Substitutions in a minibinder against a NusG-like protein

The target is a NusG-like N-terminal domain-containing protein from Bacteroidales.

Target sequence: MGMSFSTVEEKKQVRWFVMRAYKNEKMAEDRLKDKEYGLEYFIPKHYAVKTYHGMKSTRLVPVIPSLVFVHASHSQITEFKKRYNFLQFAMWKKSTGMEYITVPDDQMDSFIQIASLYEKDTAYYKPDEIDVRKGTRVCIHGGKLDGVKGVFMRVKGKRNRRVVVMLEGIMGISAEVHPDLIEVIS

Starting binder sequence: MKKLTKEEIKEKLKELEKAVEENNEDEFLKLYDELSERGPYTLDDEEFKEMNRLVDKLEEKMIERSKQ

Computed backbone of the complex, before any changes:
Amino acid sequence: MGMSFSTVEEKKQVRWFVMRAYKNEKMAEDRLKDKEYGLEYFIPKHYAVKTYHGMKSTRLVPVIPSLVFVHASHSQITEFKKRYNFLQFAMWKKSTGMEYITVPDDQMDSFIQIASLYEKDTAYYKPDEIDVRKGTRVCIHGGKLDGVKGVFMRVKGKRNRRVVVMLEGIMGISAEVHPDLIEVIS
Amino acid sequence: MKKLTKEEIKEKLKELEKAVEENNEDEFLKLYDELSERGPYTLDDEEFKEMNRLVDKLEEKMIERSKQ
């Protein structure tokens, strides 16, 4: 998954790019939400307990500090960066050369649907914590996860099998799903 | 992970530029990843602009080489 450095035509295609924001979350979101120059984006968040002056509260905070997914073309992001200079493309090197890290829309849609529930049952994973090849590919029909595609499998530390959406090389997410809602698709 | 000092940022940006000049993709990514993990909220606007300029420069050099 990625966009090669060497292709001009690919710079116009809309993709989900993995990016880092060099400003705090609120400042970054204000700029991304700019009515004229803004970009579609997603920041995965989860509940965390914060202590302030000896008082505990539960707040939504970014799962990975500075991580932002941006849905736009490379050209659109480059233009945005001329106005608001705080975003940086994540990159990796494949056997075919250097690439900007991207996520296929289908996978990203499923990831966002689970992440946007903000449920305590939801769990996040590093790329090397789960081997999704061990599970069964499924599509979910009904409920809050209707239309989600992922892998149904056991996950270490969880009692029941879960649906897992793995953004290869980036991060994963899992949630419980009622077995009656599952369709095996491969 | 420990935040970068001003001195470390300056040094890493110099090394990043050297990697671009040498077309050393592996060293570039190593430095880029360090700046990405340890740099957020500590790089000032000019340092961040320089980092992005170096990405653009490397990309241009790679495109130029592919035309040979």

All structures and binding effects described here are computed predictions, not measurements.

The first candidate applies L35E+L43A to the starting design, the initial reference. Binder L35 makes a backbone hydrogen bond to target Y22, and L43 rests against the same tyrosine. The takeaway is that predicted binding deteriorates. E35 only grazes Y22 and A43 has no steady contact, although binder S36 gains hydrogen bonds to Y22. Lost hydrophobic packing may be responsible.

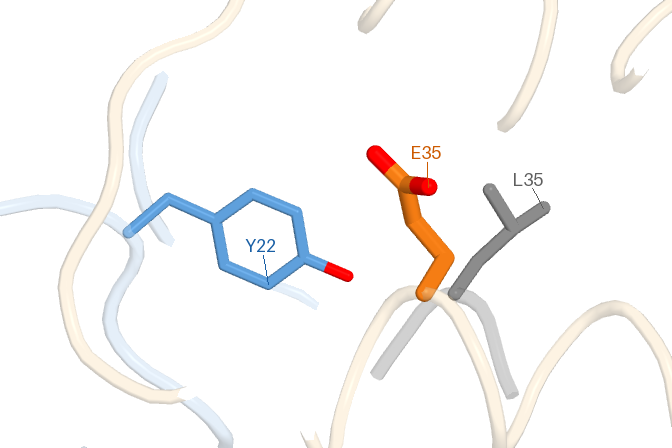
L35E beside target Y22, with the old side chain gray, the new one orange and the target blue. Only one of the repeated predictions is pictured each time, with dashes for its possible hydrogen bonds; the text counts only contacts that most of the models share.

K49A+E59K alters binder K49, which brushes target N85, and E59, which touches target F5, hydrogen bonds to Y100 and forms a salt bridge with K11. The computed consequence is greatly weakened binding. The binder can no longer be placed reliably. Repulsion between K59 and target K11 is plausible, though K49A may contribute.

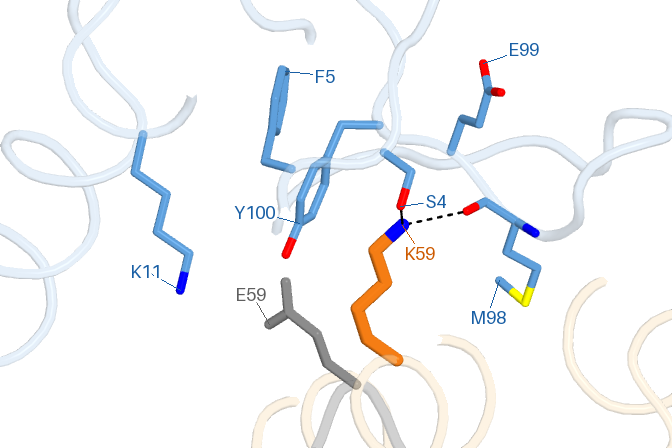
E59K with target F5, K11, M98 and Y100.

The binder is next altered by S36T, at a serine that lightly touches target R20 and Y22. Its modelled grip loosens. T36 lies against Y22 and makes a backbone hydrogen bond to it, while binder P40 leaves target S66. These contacts do not clearly explain the decline.

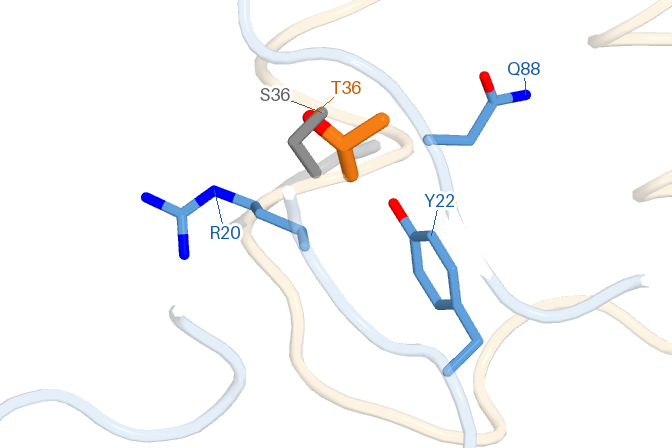
S36T with target R20, Y22 and Q88.

Y41E replaces a binder loop tyrosine that lies against target Y22, K23 and N24. Adding it should make binding tighter. E41 has no lasting contact, and binder P40 again leaves target S66, so direct contacts do not explain the gain. A negative charge may suit the surroundings of target K23. This candidate becomes the reference.

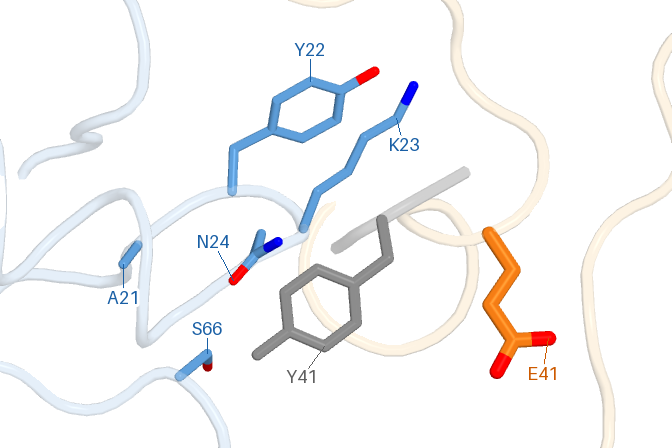
Y41E with target Y22, K23 and N24.

E59R replaces the glutamate that engages target F5, K11 and Y100. As a result, predicted affinity decreases sharply. No reliable bound arrangement emerges. As with the earlier lysine, a positive charge facing target K11 is a likely cause, and here the substitution acts alone.

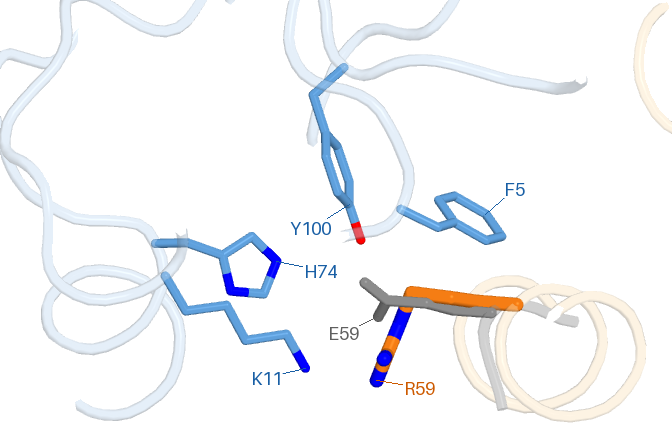
E59R with target F5, K11, H74 and Y100.

M51L+N52S changes two residues of binder helix 3: M51, which grazes target Q88 in the reference, and N52, which hydrogen bonds to target K81. Predicted affinity goes up. L51 settles against target Y22, and S52 hydrogen bonds to Q88. Either the hydrophobic contact or the relocated hydrogen bond could account for the gain. The reference now carries Y41E+M51L+N52S.

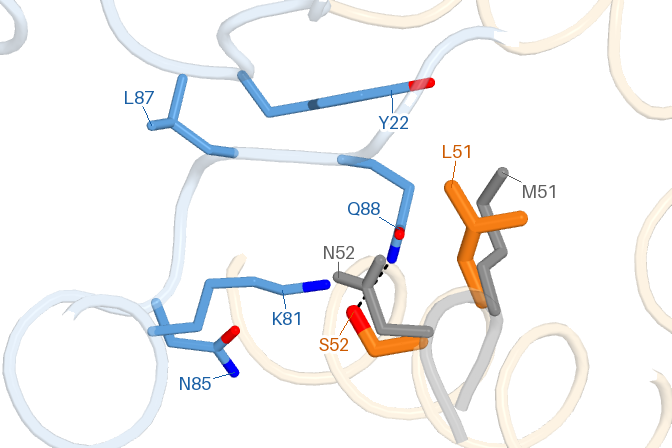
M51L+N52S with target Y22, K81 and Q88.

S36T+S66K alters binder S36, now against target R20, and binder S66, which has no stable partner. The takeaway is that modelled binding deteriorates greatly. T36 hydrogen bonds to R20 and touches target Y22, while K66 hydrogen bonds to target S6. The added bonds leave the loss unexplained, although threonine was also unfavorable on its own.

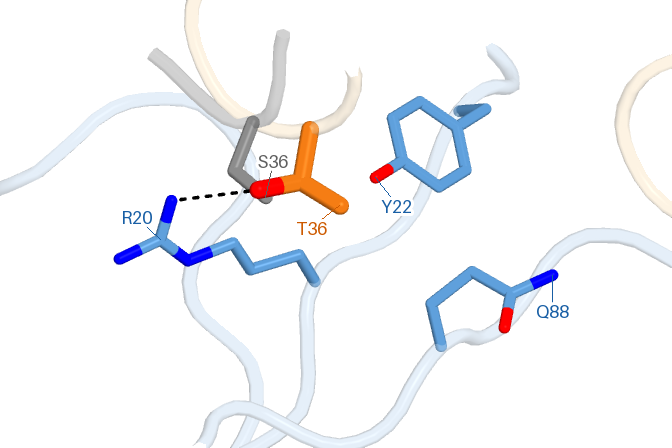
S36T with target R20, Y22 and Q88.

E37L+P40L replaces binder E37, which lacks a steady contact, and the loop proline that touches target Y22 and S66. The expected consequence is weakened binding. L37 remains unengaged, and L40 meets target P65 and S66 but not Y22. Removing proline may relax a useful loop shape.

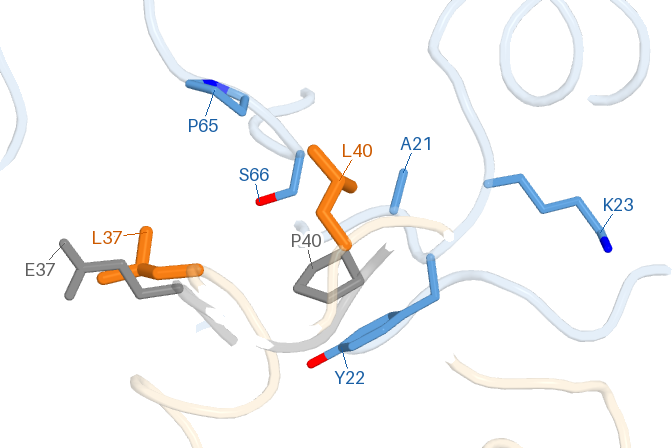
E37L+P40L with target Y22, P65 and S66.

F28V+F48L removes two binder rings: F28 contacts target M91 and M98, and F48 contacts target Y22 and N85 through Q88. The predicted grip loosens markedly. V28 keeps only M98, while L48 touches target Y22, K23 and F86 but loses N85, L87 and Q88. The smaller side chains probably fill these sites less well, but their effects cannot be separated.

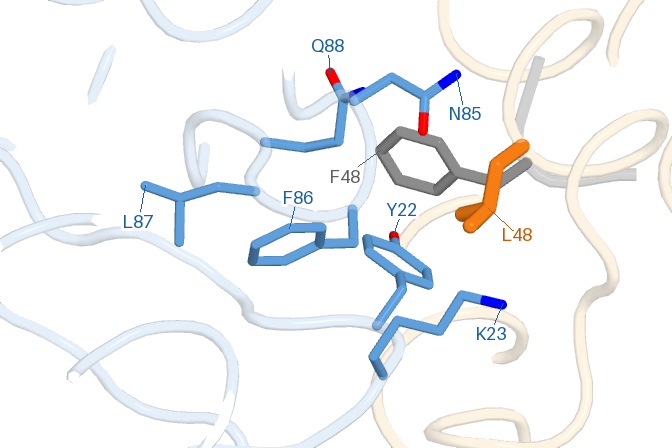
F48L with target Y22, K23 and N85 through Q88.

F48R changes only the ring lying between target Y22 and N85 through Q88. This substitution should make binding weaker. R48 still touches Y22 and hydrogen bonds with N85 and Q88, but loses F86 and L87 and approaches the positive target K23. Polar bonds apparently fail to offset lost packing and charge repulsion.

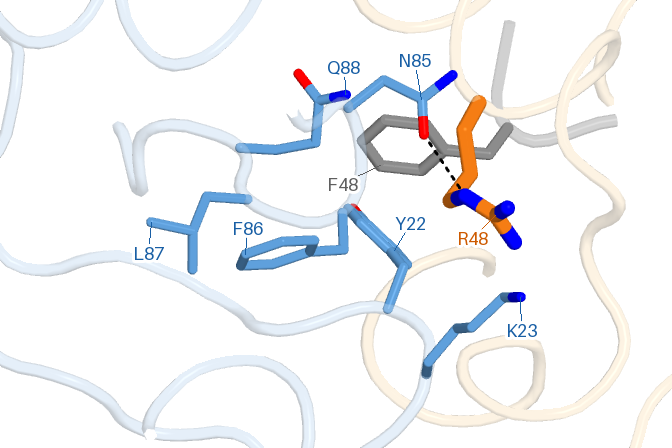
F48R with target Y22, K23 and N85 through Q88.

F28L+G39Q replaces the ring against target M91 and M98 and a glycine that skims target Y22. As a result, computed affinity decreases. L28 only brushes M98, and Q39 only brushes target P65. Binder Y32 and D33 engage target R20, but binder P40 loses its contacts and E59 its salt bridge. Poorer packing against the methionines may contribute.

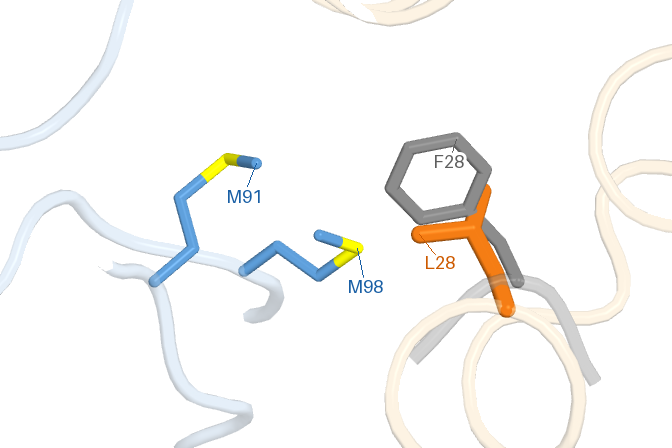
F28L with target M91 and M98.

E25R+L43M alters binder E25, which touches target M98 and forms a salt bridge with K93, and L43, which rests on target Y22. Predicted affinity goes down steeply. R25 keeps only M98, and M43 leaves Y22 for marginal contact with target K23, which loses its salt bridge to binder D45. Charge reversal beside K93 and disturbed loop packing are both possible causes.

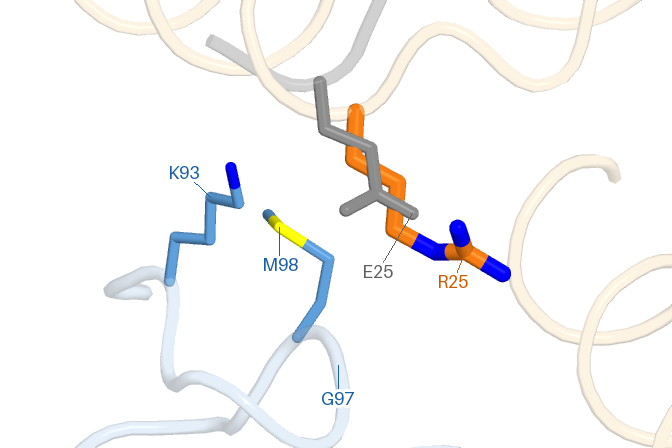
E25R with target K93, G97 and M98.

P40L alone replaces the proline against target Y22 and S66. The takeaway is that predicted binding deteriorates. L40 retains Y22 but not S66, and binder L51 loses its hold on Y22. Both leucine variants therefore fare worse despite different contacts, suggesting that proline's rigidity matters.

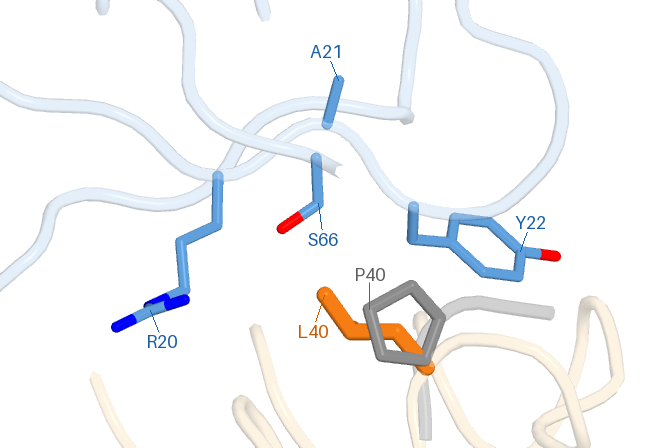
P40L with target R20, A21, Y22 and S66.

D26L+F28L replaces an aspartate paired with target K93 and the ring against target M91 and M98. The modelled consequence is much weaker binding. L26 touches K93 without a salt bridge, L28 scarcely reaches M98, and binder M62 loses M98. Losing both charge pairing and packing probably undermines this patch.

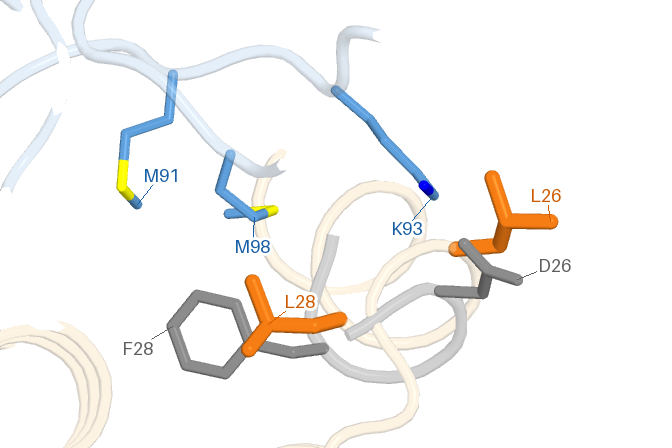
D26L+F28L with target M91, K93 and M98.

The binder is altered by Y32I, at a tyrosine that lies against target Q88 and M91 and hydrogen bonds to the F89 backbone. Its predicted grip loosens greatly. I32 touches target R20 instead, and new bonds from binder D33 and S36 to R20 do not compensate. Isoleucine lacks the reach and hydroxyl that seem to anchor this position.

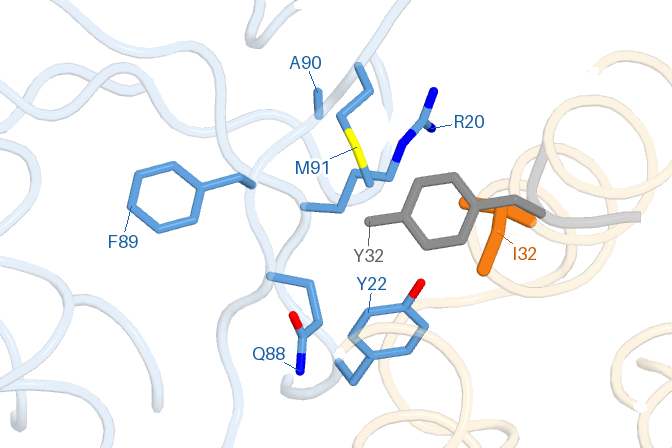
Y32I with target R20, Q88, F89 and M91.

E25N neutralizes the glutamate that pairs with target K93 and touches M98. It should leave binding about the same. N25 keeps M98 but loses K93, and the bridge from binder E59 to target K11 also disappears, while binder S36 and P40 find new contacts. Neither salt bridge appears indispensable here. The reference is unchanged.

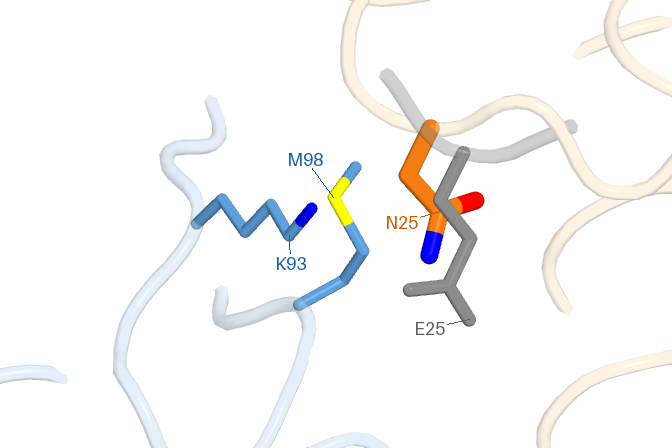
E25N with target K93 and M98.

M62L replaces a methionine lying against target F5 and M98. With this change, computed affinity roughly holds. L62 keeps both contacts, suggesting that a similarly sized hydrophobic side chain suffices. The reference retains methionine.

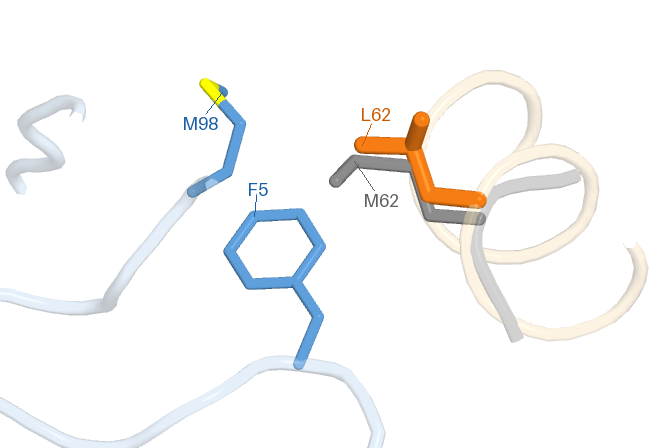
M62L with target F5 and M98.

L43A+F48R alters two binder residues that touch target Y22, with F48 also spanning target N85 through Q88. Predicted affinity goes down. A43 has no persistent contact, R48 touches only N85, and binder D45 loses its salt bridge to target K23. Reduced hydrophobic cover is a likely reason, though F48R alone causes a comparable decline.

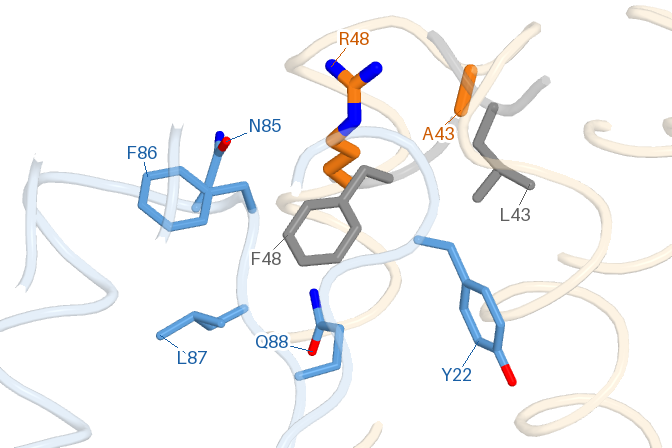
L43A+F48R with target Y22 and N85 through Q88.

The best design is Y41E+M51L+N52S, which has a confidently modelled interface and is predicted to bind far better than the start.

Final binder sequence: MKKLTKEEIKEKLKELEKAVEENNEDEFLKLYDELSERGPETLDDEEFKELSRLVDKLEEKMIERSKQ

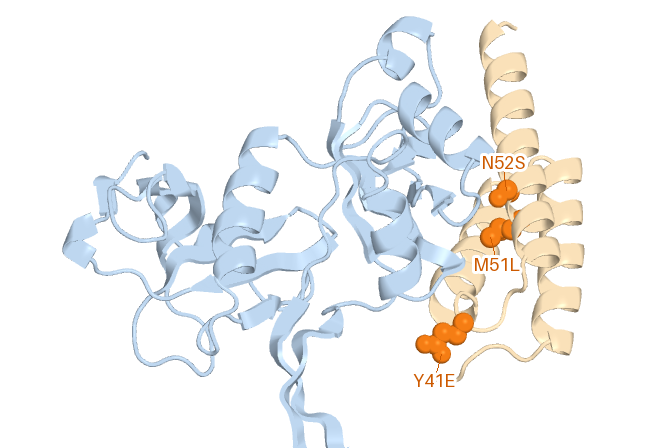
The final complex, with the target pale blue, the binder pale orange and the Y41E+M51L+N52S side chains as orange spheres.

The predictions favor a binder built around aromatic side chains: Y32 against target Q88 and M91 and bonded to the F89 backbone, and F48 between target Y22 and N85 through Q88. Binder F28 also appears useful, although it changes only alongside other positions. Together with binder L29, V55, L58 and methionine or leucine at 62, it covers the hydrophobic surface of target M91, M98 and F5. Near target Y22 and Q88, the favored binder residues are proline at 40, probably leucine at 43, and leucine at 51 combined with serine at 52.

The predictions also favor glutamate over tyrosine at binder position 41, and the best design sets binder D26, D45 and E59 opposite target K93, K23 and K11, respectively. Position 25 accepts glutamate or neutral asparagine. The changes to avoid are positive charge at 59, at 48 and possibly at 25, threonine at 36, leucine at 40, and smaller aliphatic side chains in place of the central aromatic rings.